How does an antibody grip a patch of helices and loops crowded with charges of both signs? Its polar groups need partners to repay the water they shed, while its nonpolar groups must fit whatever greasy surface lies between. The target here is a formylmethanofuran dehydrogenase subunit E domain-containing protein, and the binder is an antibody Fv.

Target: MHKELSHEEALFFLNRFHGHIGPYLVLGYRAGLIANRILGDDPFAKRAHTMTGSKTPISCFTDGVQLGSCCTLGKGNITVSDEGEPRVRFELADGSEGIEVCLTDEAKARIATAHDWDGADRLGRQMLTEPEEELFVINHTIPAPADS

Starting binder: VH: EVQLQQSGPELVQPGASVKISCKTSGYDFNRSAIHWVKQSHGKSLEWIGGIILMNDKISYKQSFKDKATLTVDKSSSTAYMELNSLTSEDSAVYYCATGNFLYWGQGTLVTVSA VL: DILLTQSPAILSVSPGERVSFSCRASQSVLGVLHWFQQRINGSPRLLIEYAKYSISGIPSRFSGSGSGTDFTLTINSVESEDIADYYCQQVSSDSYTFGSGTKLEIK

The predicted pose of the binder on its target:
């Protein structure tokens, strides 16, 4: 499994893949890390479904989700629907547990103010280290299995 | 070091126009934005408008759309604001600032003589 | 237009006292509110962005709080260099609005 990246390593990794740093990219990355914490960090045991569509800037969230969760186009364990929303659903491949990760209204409002590349870069770097409860709303979408 | 250096004070007659410059250095001008802000003597700050350099998108506060014209010269990393049809209500200090408002020019005093 | 009302207009305190500046928005700006300091003859200086995040290099005695419509800037132990006007600014709509300002005086 991957070692946990330092903030500098994460920023290099994100920038190398995506080409720049922005808040949707960083928040997608962190959403993937949340899924690893709750559902396990096995890169083959999870599936992701993002609701971003393919239109920037919101679709940058999906790049982050891939990099954070290891749910990737190449492994076939990520899908995208064209809803224009920065949110993602994760499930264990066996269907036993699932979560949905959304952004808070405050986080979305802050992103809307990042109009230029320097502003987006600054905000993304800030959000990498901000408290999770300030940025995300996490809901379980598949209840824990009952004793069967 | 990021610097925004504004042109010097202006004493102008009613009905005239003035063009204020804001020369920037120490950062990548084309990755940022420039805002302009008015401050009348003893009063609060009032956003006039701004330019996003990546796409040349210009936005104005509605009350300034017929008063101010914002332009840039990317080759010199300089932003400009022209104020037209000046009245005593336009007497103020005018600031430029970066898109994140982290860096500000020193201000340009415009005085419209009666 | 969103109005930002700052109160009181003037705060007069002794060195070392805790002081709080109030900014109230006419409608929710969520947390997209910034605080500026302006000393006499100076340009505005960004202190706090997004209601509560301090700018690098700002003394730790400055902090911000609030969300929605009610926001507070706090100096937990006022120093003489803090004599200035303080402004809030919202950036949560298609326009930018500055508050009316609060003047801090040191006794």

All structures and outcomes here are computed predictions, not measurements. Residues are numbered sequentially along each chain, not by antibody convention. Each variant is compared with the baseline, the best design so far, and its mutations carry forward only if it is predicted to bind better.

## Light 50 and 53

Is light Y50R+Y53G harmful or helpful? Very harmful, the prediction says. Light Y50 normally rests against target R110 and L123 and hydrogen-bonds to T113, while light Y53 lies against target R110 and E130. With both rings gone, no reliable pose emerges, and the blame cannot be divided.

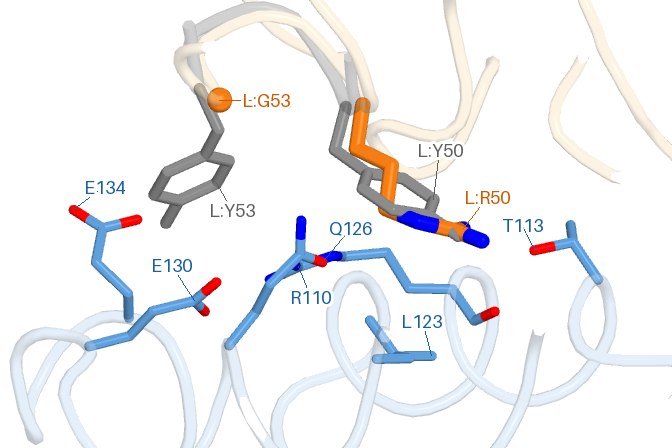
Light Y50R+Y53G laid onto the baseline pose near target R110, T113, L123 and E130, with old side chains gray, new ones orange and target residues blue. Only one of the repeated predictions is pictured each time, with dashes for its possible hydrogen bonds; only those that persist from model to model count as bonds in the text.

## Heavy 52 and light 50

Is predicted binding worse or better with heavy I52W + light Y50D? Far worse. The complex has no dependable pose. Tryptophan may crowd target H115, which heavy I52 touches, and aspartate offers target L123 little to pack against; either could be responsible.

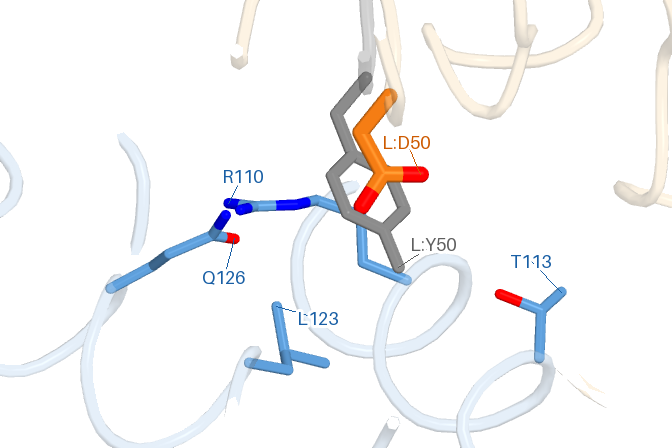
Light Y50D beside target R110, T113, L123 and Q126.

## Heavy 31 and light 53

Is it true that heavy R31H + light Y53H would leave binding unaffected? Yes, it is predicted to be essentially unaffected. Heavy H31 loses arginine's salt bridge to target D118 but keeps the packing and backbone hydrogen bond with W117. Light H53 gains a hydrogen bond to target E130. The salt bridge may be dispensable, or the changes may cancel.

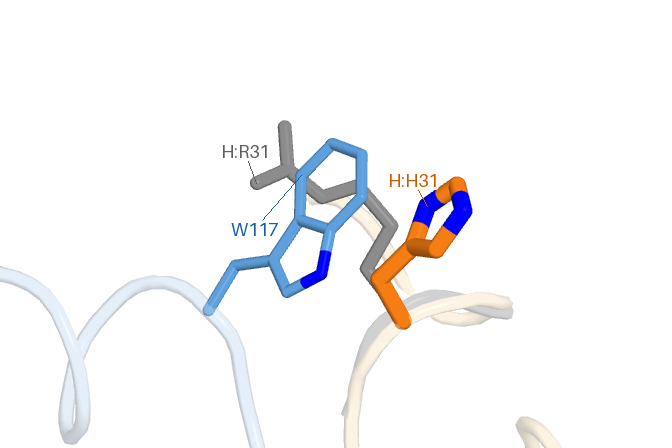
Heavy R31H beside target W117, with the old binder laid onto the new pose.

## Light 52 and 91

Does light K52T+V91P reduce binding? No, modelled binding holds. Light T52 gives up the salt bridge to target E134, while light P91 sits against target T113 as valine does. New heavy-chain hydrogen bonds to target D116 might offset the loss.

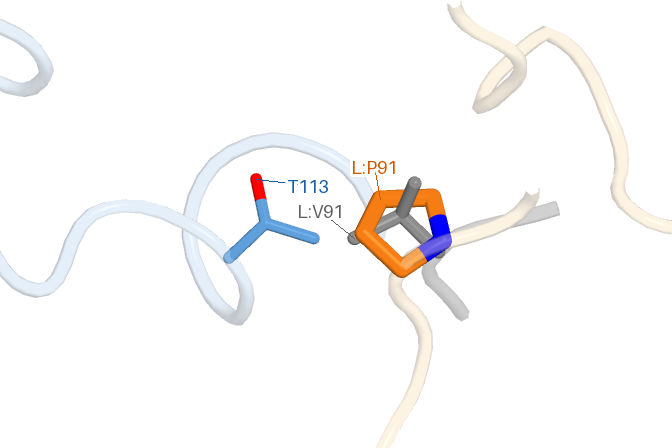
Light V91P beside target T113.

## Light 49 and 50

True or false: with light E49Q+Y50E, the binder is expected to bind less well than the baseline. True, and by a wide margin. No trustworthy pose remains. Glutamine cannot reproduce light E49's salt bridge to target R122, and the neighboring ring is lost at the same time.

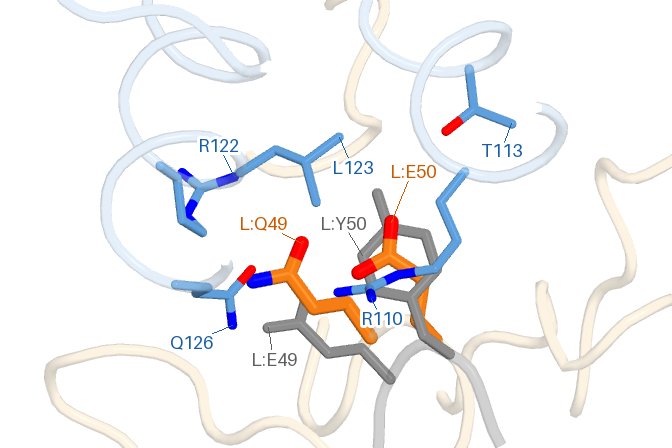
Light E49Q+Y50E near target R110, T113, R122, L123 and Q126.

## Light 53

Does light Y53H alone weaken or strengthen the association? Neither, in the model. The smaller ring trades contact with target R110 for Q126 and adds a hydrogen bond to E130, apparently an even exchange.

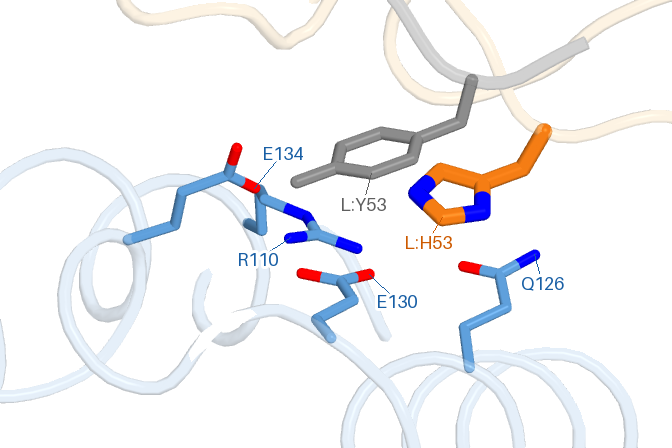
Light Y53H among target R110, Q126, E130 and E134.

## Light 50

Is light Y50E alone harmful or helpful? It is predicted to be severely harmful. This single mutation is enough to leave the pose unresolved. Although target R110 is positive, a carboxylate seems a poor substitute for a ring that covers both it and L123.

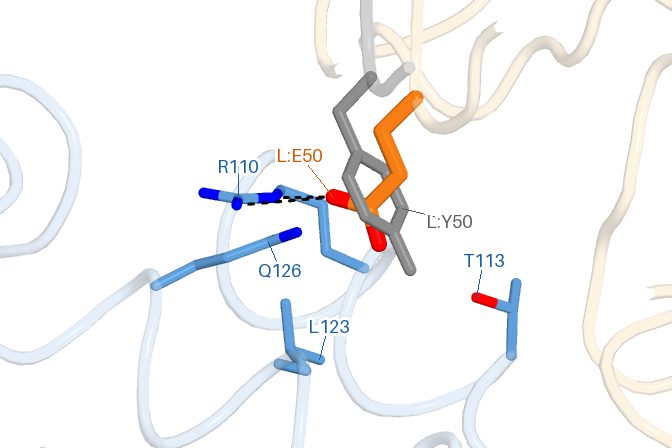
Light Y50E beside target R110, T113, L123 and Q126.

## Heavy 31 and light 30

Is binding worse or better with heavy R31S + light L30R? Much worse, as computed. Heavy S31 only grazes the target, losing the hold on W117 that both arginine and histidine provide. Light R30 still touches target E106 and A109 but loses D105, and forms no salt bridge with either acid. Both changes could contribute.

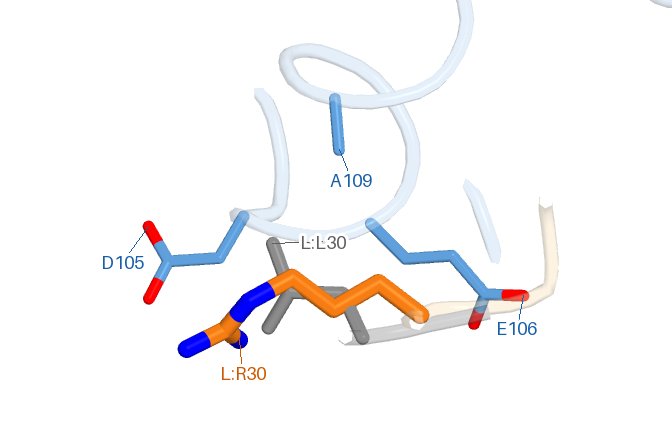
Light L30R near target D105, E106 and A109.

## Heavy 52 and light 55

Is it true that heavy I52Y + light I55Y would leave binding unaffected? No, predicted binding drops sharply. Heavy Y52 still meets target H115, and light Y55 turns a glancing contact with target R122 into real packing. A couple of contacts elsewhere disappear, but the contacts do not explain so large a fall.

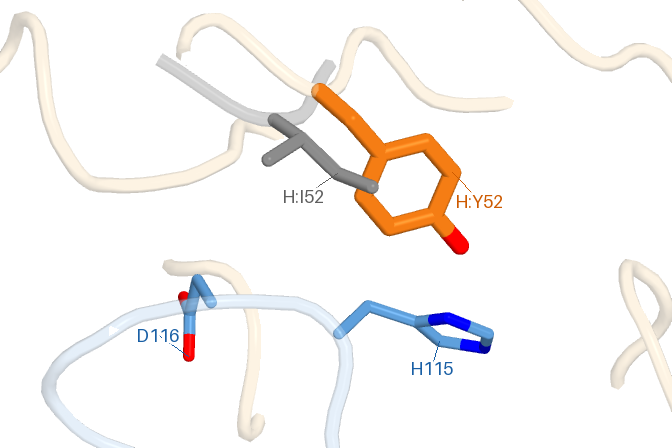
Heavy I52Y beside target H115 and D116.

## Heavy 100

Does heavy N100S reduce binding? No, it increases predicted binding, and this variant becomes the baseline. Asparagine only brushes target R122, whereas serine hydrogen-bonds to target D118 and, through the backbone, to D116. Heavy S32 and G99 also gain hydrogen bonds to target D116, although some packing on W117 is lost. A smaller residue may let this loop, CDR-H3, settle against the aspartates.

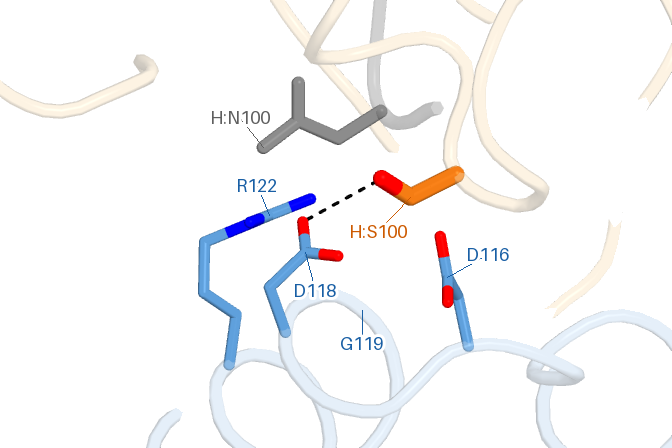
Heavy N100S near target D116, D118, G119 and R122.

## Light 53 again

True or false: with light Y53T, the binder no longer binds as well as the new baseline. False; it is expected to bind about as well. Threonine keeps contact with target Q126 but loses the packing and hydrogen bond that tyrosine now makes with E130, which suggests these contribute little.

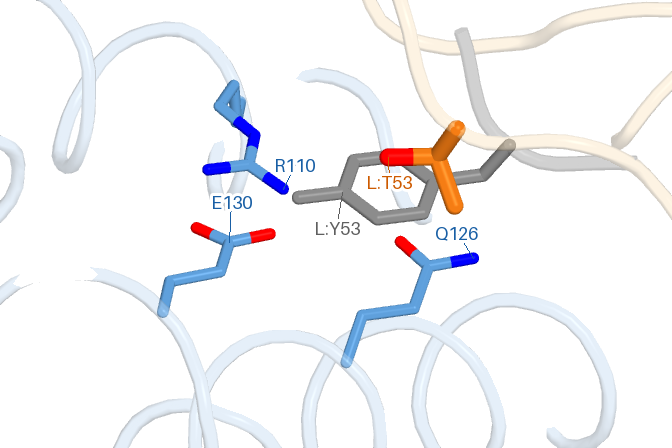
Light Y53T near target R110, Q126 and E130.

## Light 50 again

Does light Y50L weaken or strengthen the association? It weakens the modelled association. Leucine retains contact with target R110 but not L123. Being hydrophobic is apparently not enough: tyrosine's long, flat ring probably matters because it spans both residues.

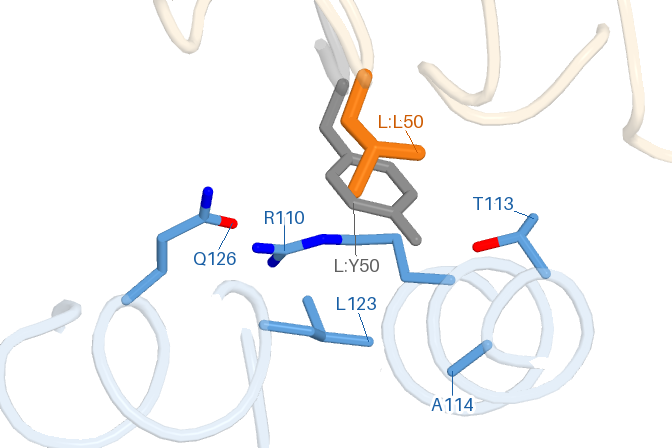
Light Y50L among target R110, T113, A114, L123 and Q126.

## Heavy 102

Is heavy L102F harmful or helpful? Neither, according to the prediction. Both side chains only skim target D118 and R122, so the added ring seems to find nothing more to grip.

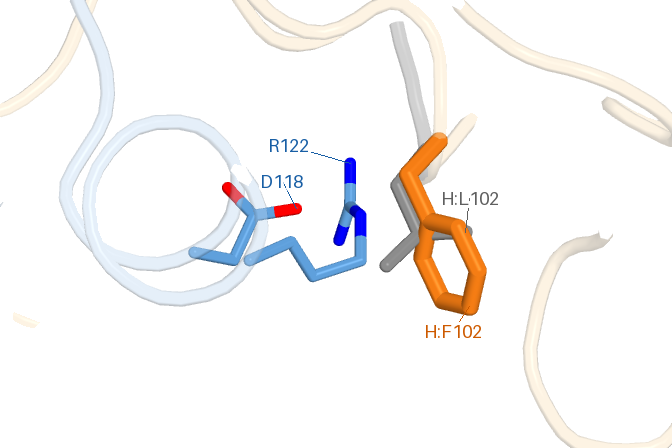
Heavy L102F near target D118 and R122.

## Heavy 98

Is computed binding worse or better with heavy T98D? Worse. Threonine has only marginal contact with target D116, but aspartate puts a like charge close to it. Hydrogen bonds to that residue from heavy S32 and the backbone of heavy G99 and S100 disappear, although S100 gains another. Repulsion is the likely cause.

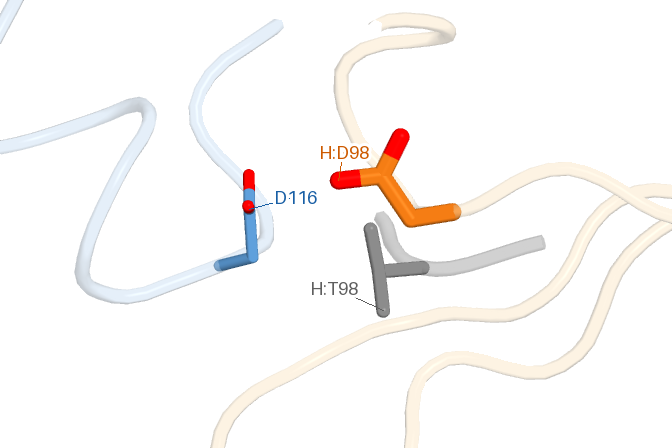
Heavy T98D beside target D116.

## Heavy 100 and light 53

Is it true that heavy S100G + light Y53H would leave binding unaffected? No, predicted binding rises, and both mutations join the baseline. Glycine gives up serine's hydrogen bonds, but heavy Y27 now hydrogen-bonds to target D116 and lies against D118, and heavy R31 regains packing on target W117. Light H53 keeps tyrosine's contacts with target Q126 and E130. Its neutral result on the earlier baseline hints that the glycine matters more, perhaps by making room, but neither mutation is tested alone on this one.

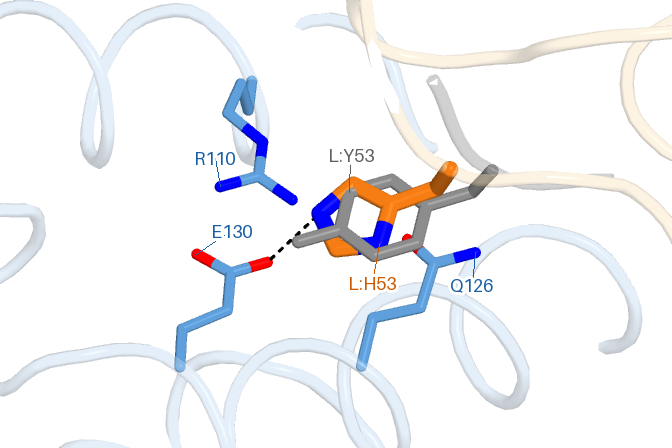
Light Y53H near target R110, Q126 and E130.

## Heavy 33 and light 49

Does heavy A33H + light E49H reduce binding? Yes, it lowers predicted binding. Heavy H33 preserves alanine's contacts with target H115 and D116. Light H49 still hydrogen-bonds to target Q126 but replaces the R122 salt bridge with packing. The lost charge pair is a plausible cause, though added bulk at heavy 33 cannot be excluded.

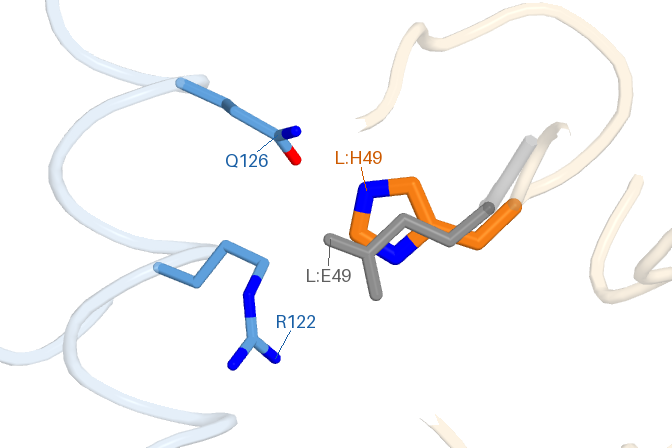
Light E49H beside target R122 and Q126.

## Heavy 99 and light 96

True or false: with heavy G99T + light Y96N, the binder falls short of the baseline. True; it is predicted to bind far less well. Heavy G99's backbone hydrogen bonds to target D116 and R122 give way to threonine packing against D116 and D118, and heavy Y27 loses its contacts. Light N96 loses tyrosine's faint touch on target H115. Crowding by threonine is plausible, but is not isolated here.

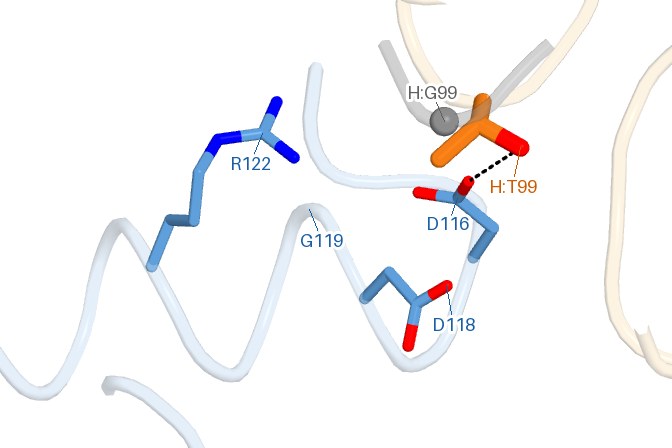
Heavy G99T near target D116, D118, G119 and R122.

## What the target wants

The best design carries heavy N100G + light Y53H relative to the start. It has a confidently modelled interface and is predicted to bind better than the starting antibody.

Final binder: VH: EVQLQQSGPELVQPGASVKISCKTSGYDFNRSAIHWVKQSHGKSLEWIGGIILMNDKISYKQSFKDKATLTVDKSSSTAYMELNSLTSEDSAVYYCATGGFLYWGQGTLVTVSA VL: DILLTQSPAILSVSPGERVSFSCRASQSVLGVLHWFQQRINGSPRLLIEYAKHSISGIPSRFSGSGSGTDFTLTINSVESEDIADYYCQQVSSDSYTFGSGTKLEIK

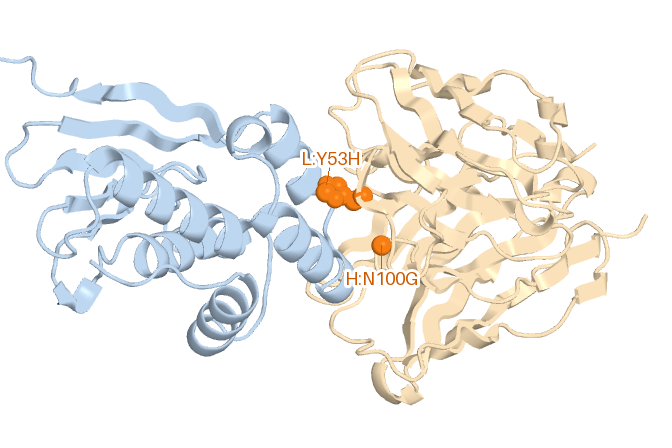
The final complex, with the target pale blue, the binder pale orange and side chains that differ from the start as orange spheres.

On the target's helices, the predictions favor tyrosine at light 50, spanning target R110 and L123; neither glutamate nor leucine replaces it. They also support an acid at light 49 facing target R122, though that evidence comes from paired mutations. Light 53 accepts tyrosine, histidine or threonine, and light 52 and 91 and heavy 102 appear tolerant.

Around target H115 to D118, the predictions favor a small residue at heavy 100 and hydrogen bonds to target D116, supplied in the final design by heavy Y27 and the backbone at heavy A33 and G99. Paired mutations more tentatively favor glycine at heavy 99, isoleucine over an aromatic at heavy 52, and a side chain at heavy 31 large enough to cover target W117. The clearest things to avoid are losing the ring at light 50 and placing an acid at heavy 98, next to target D116.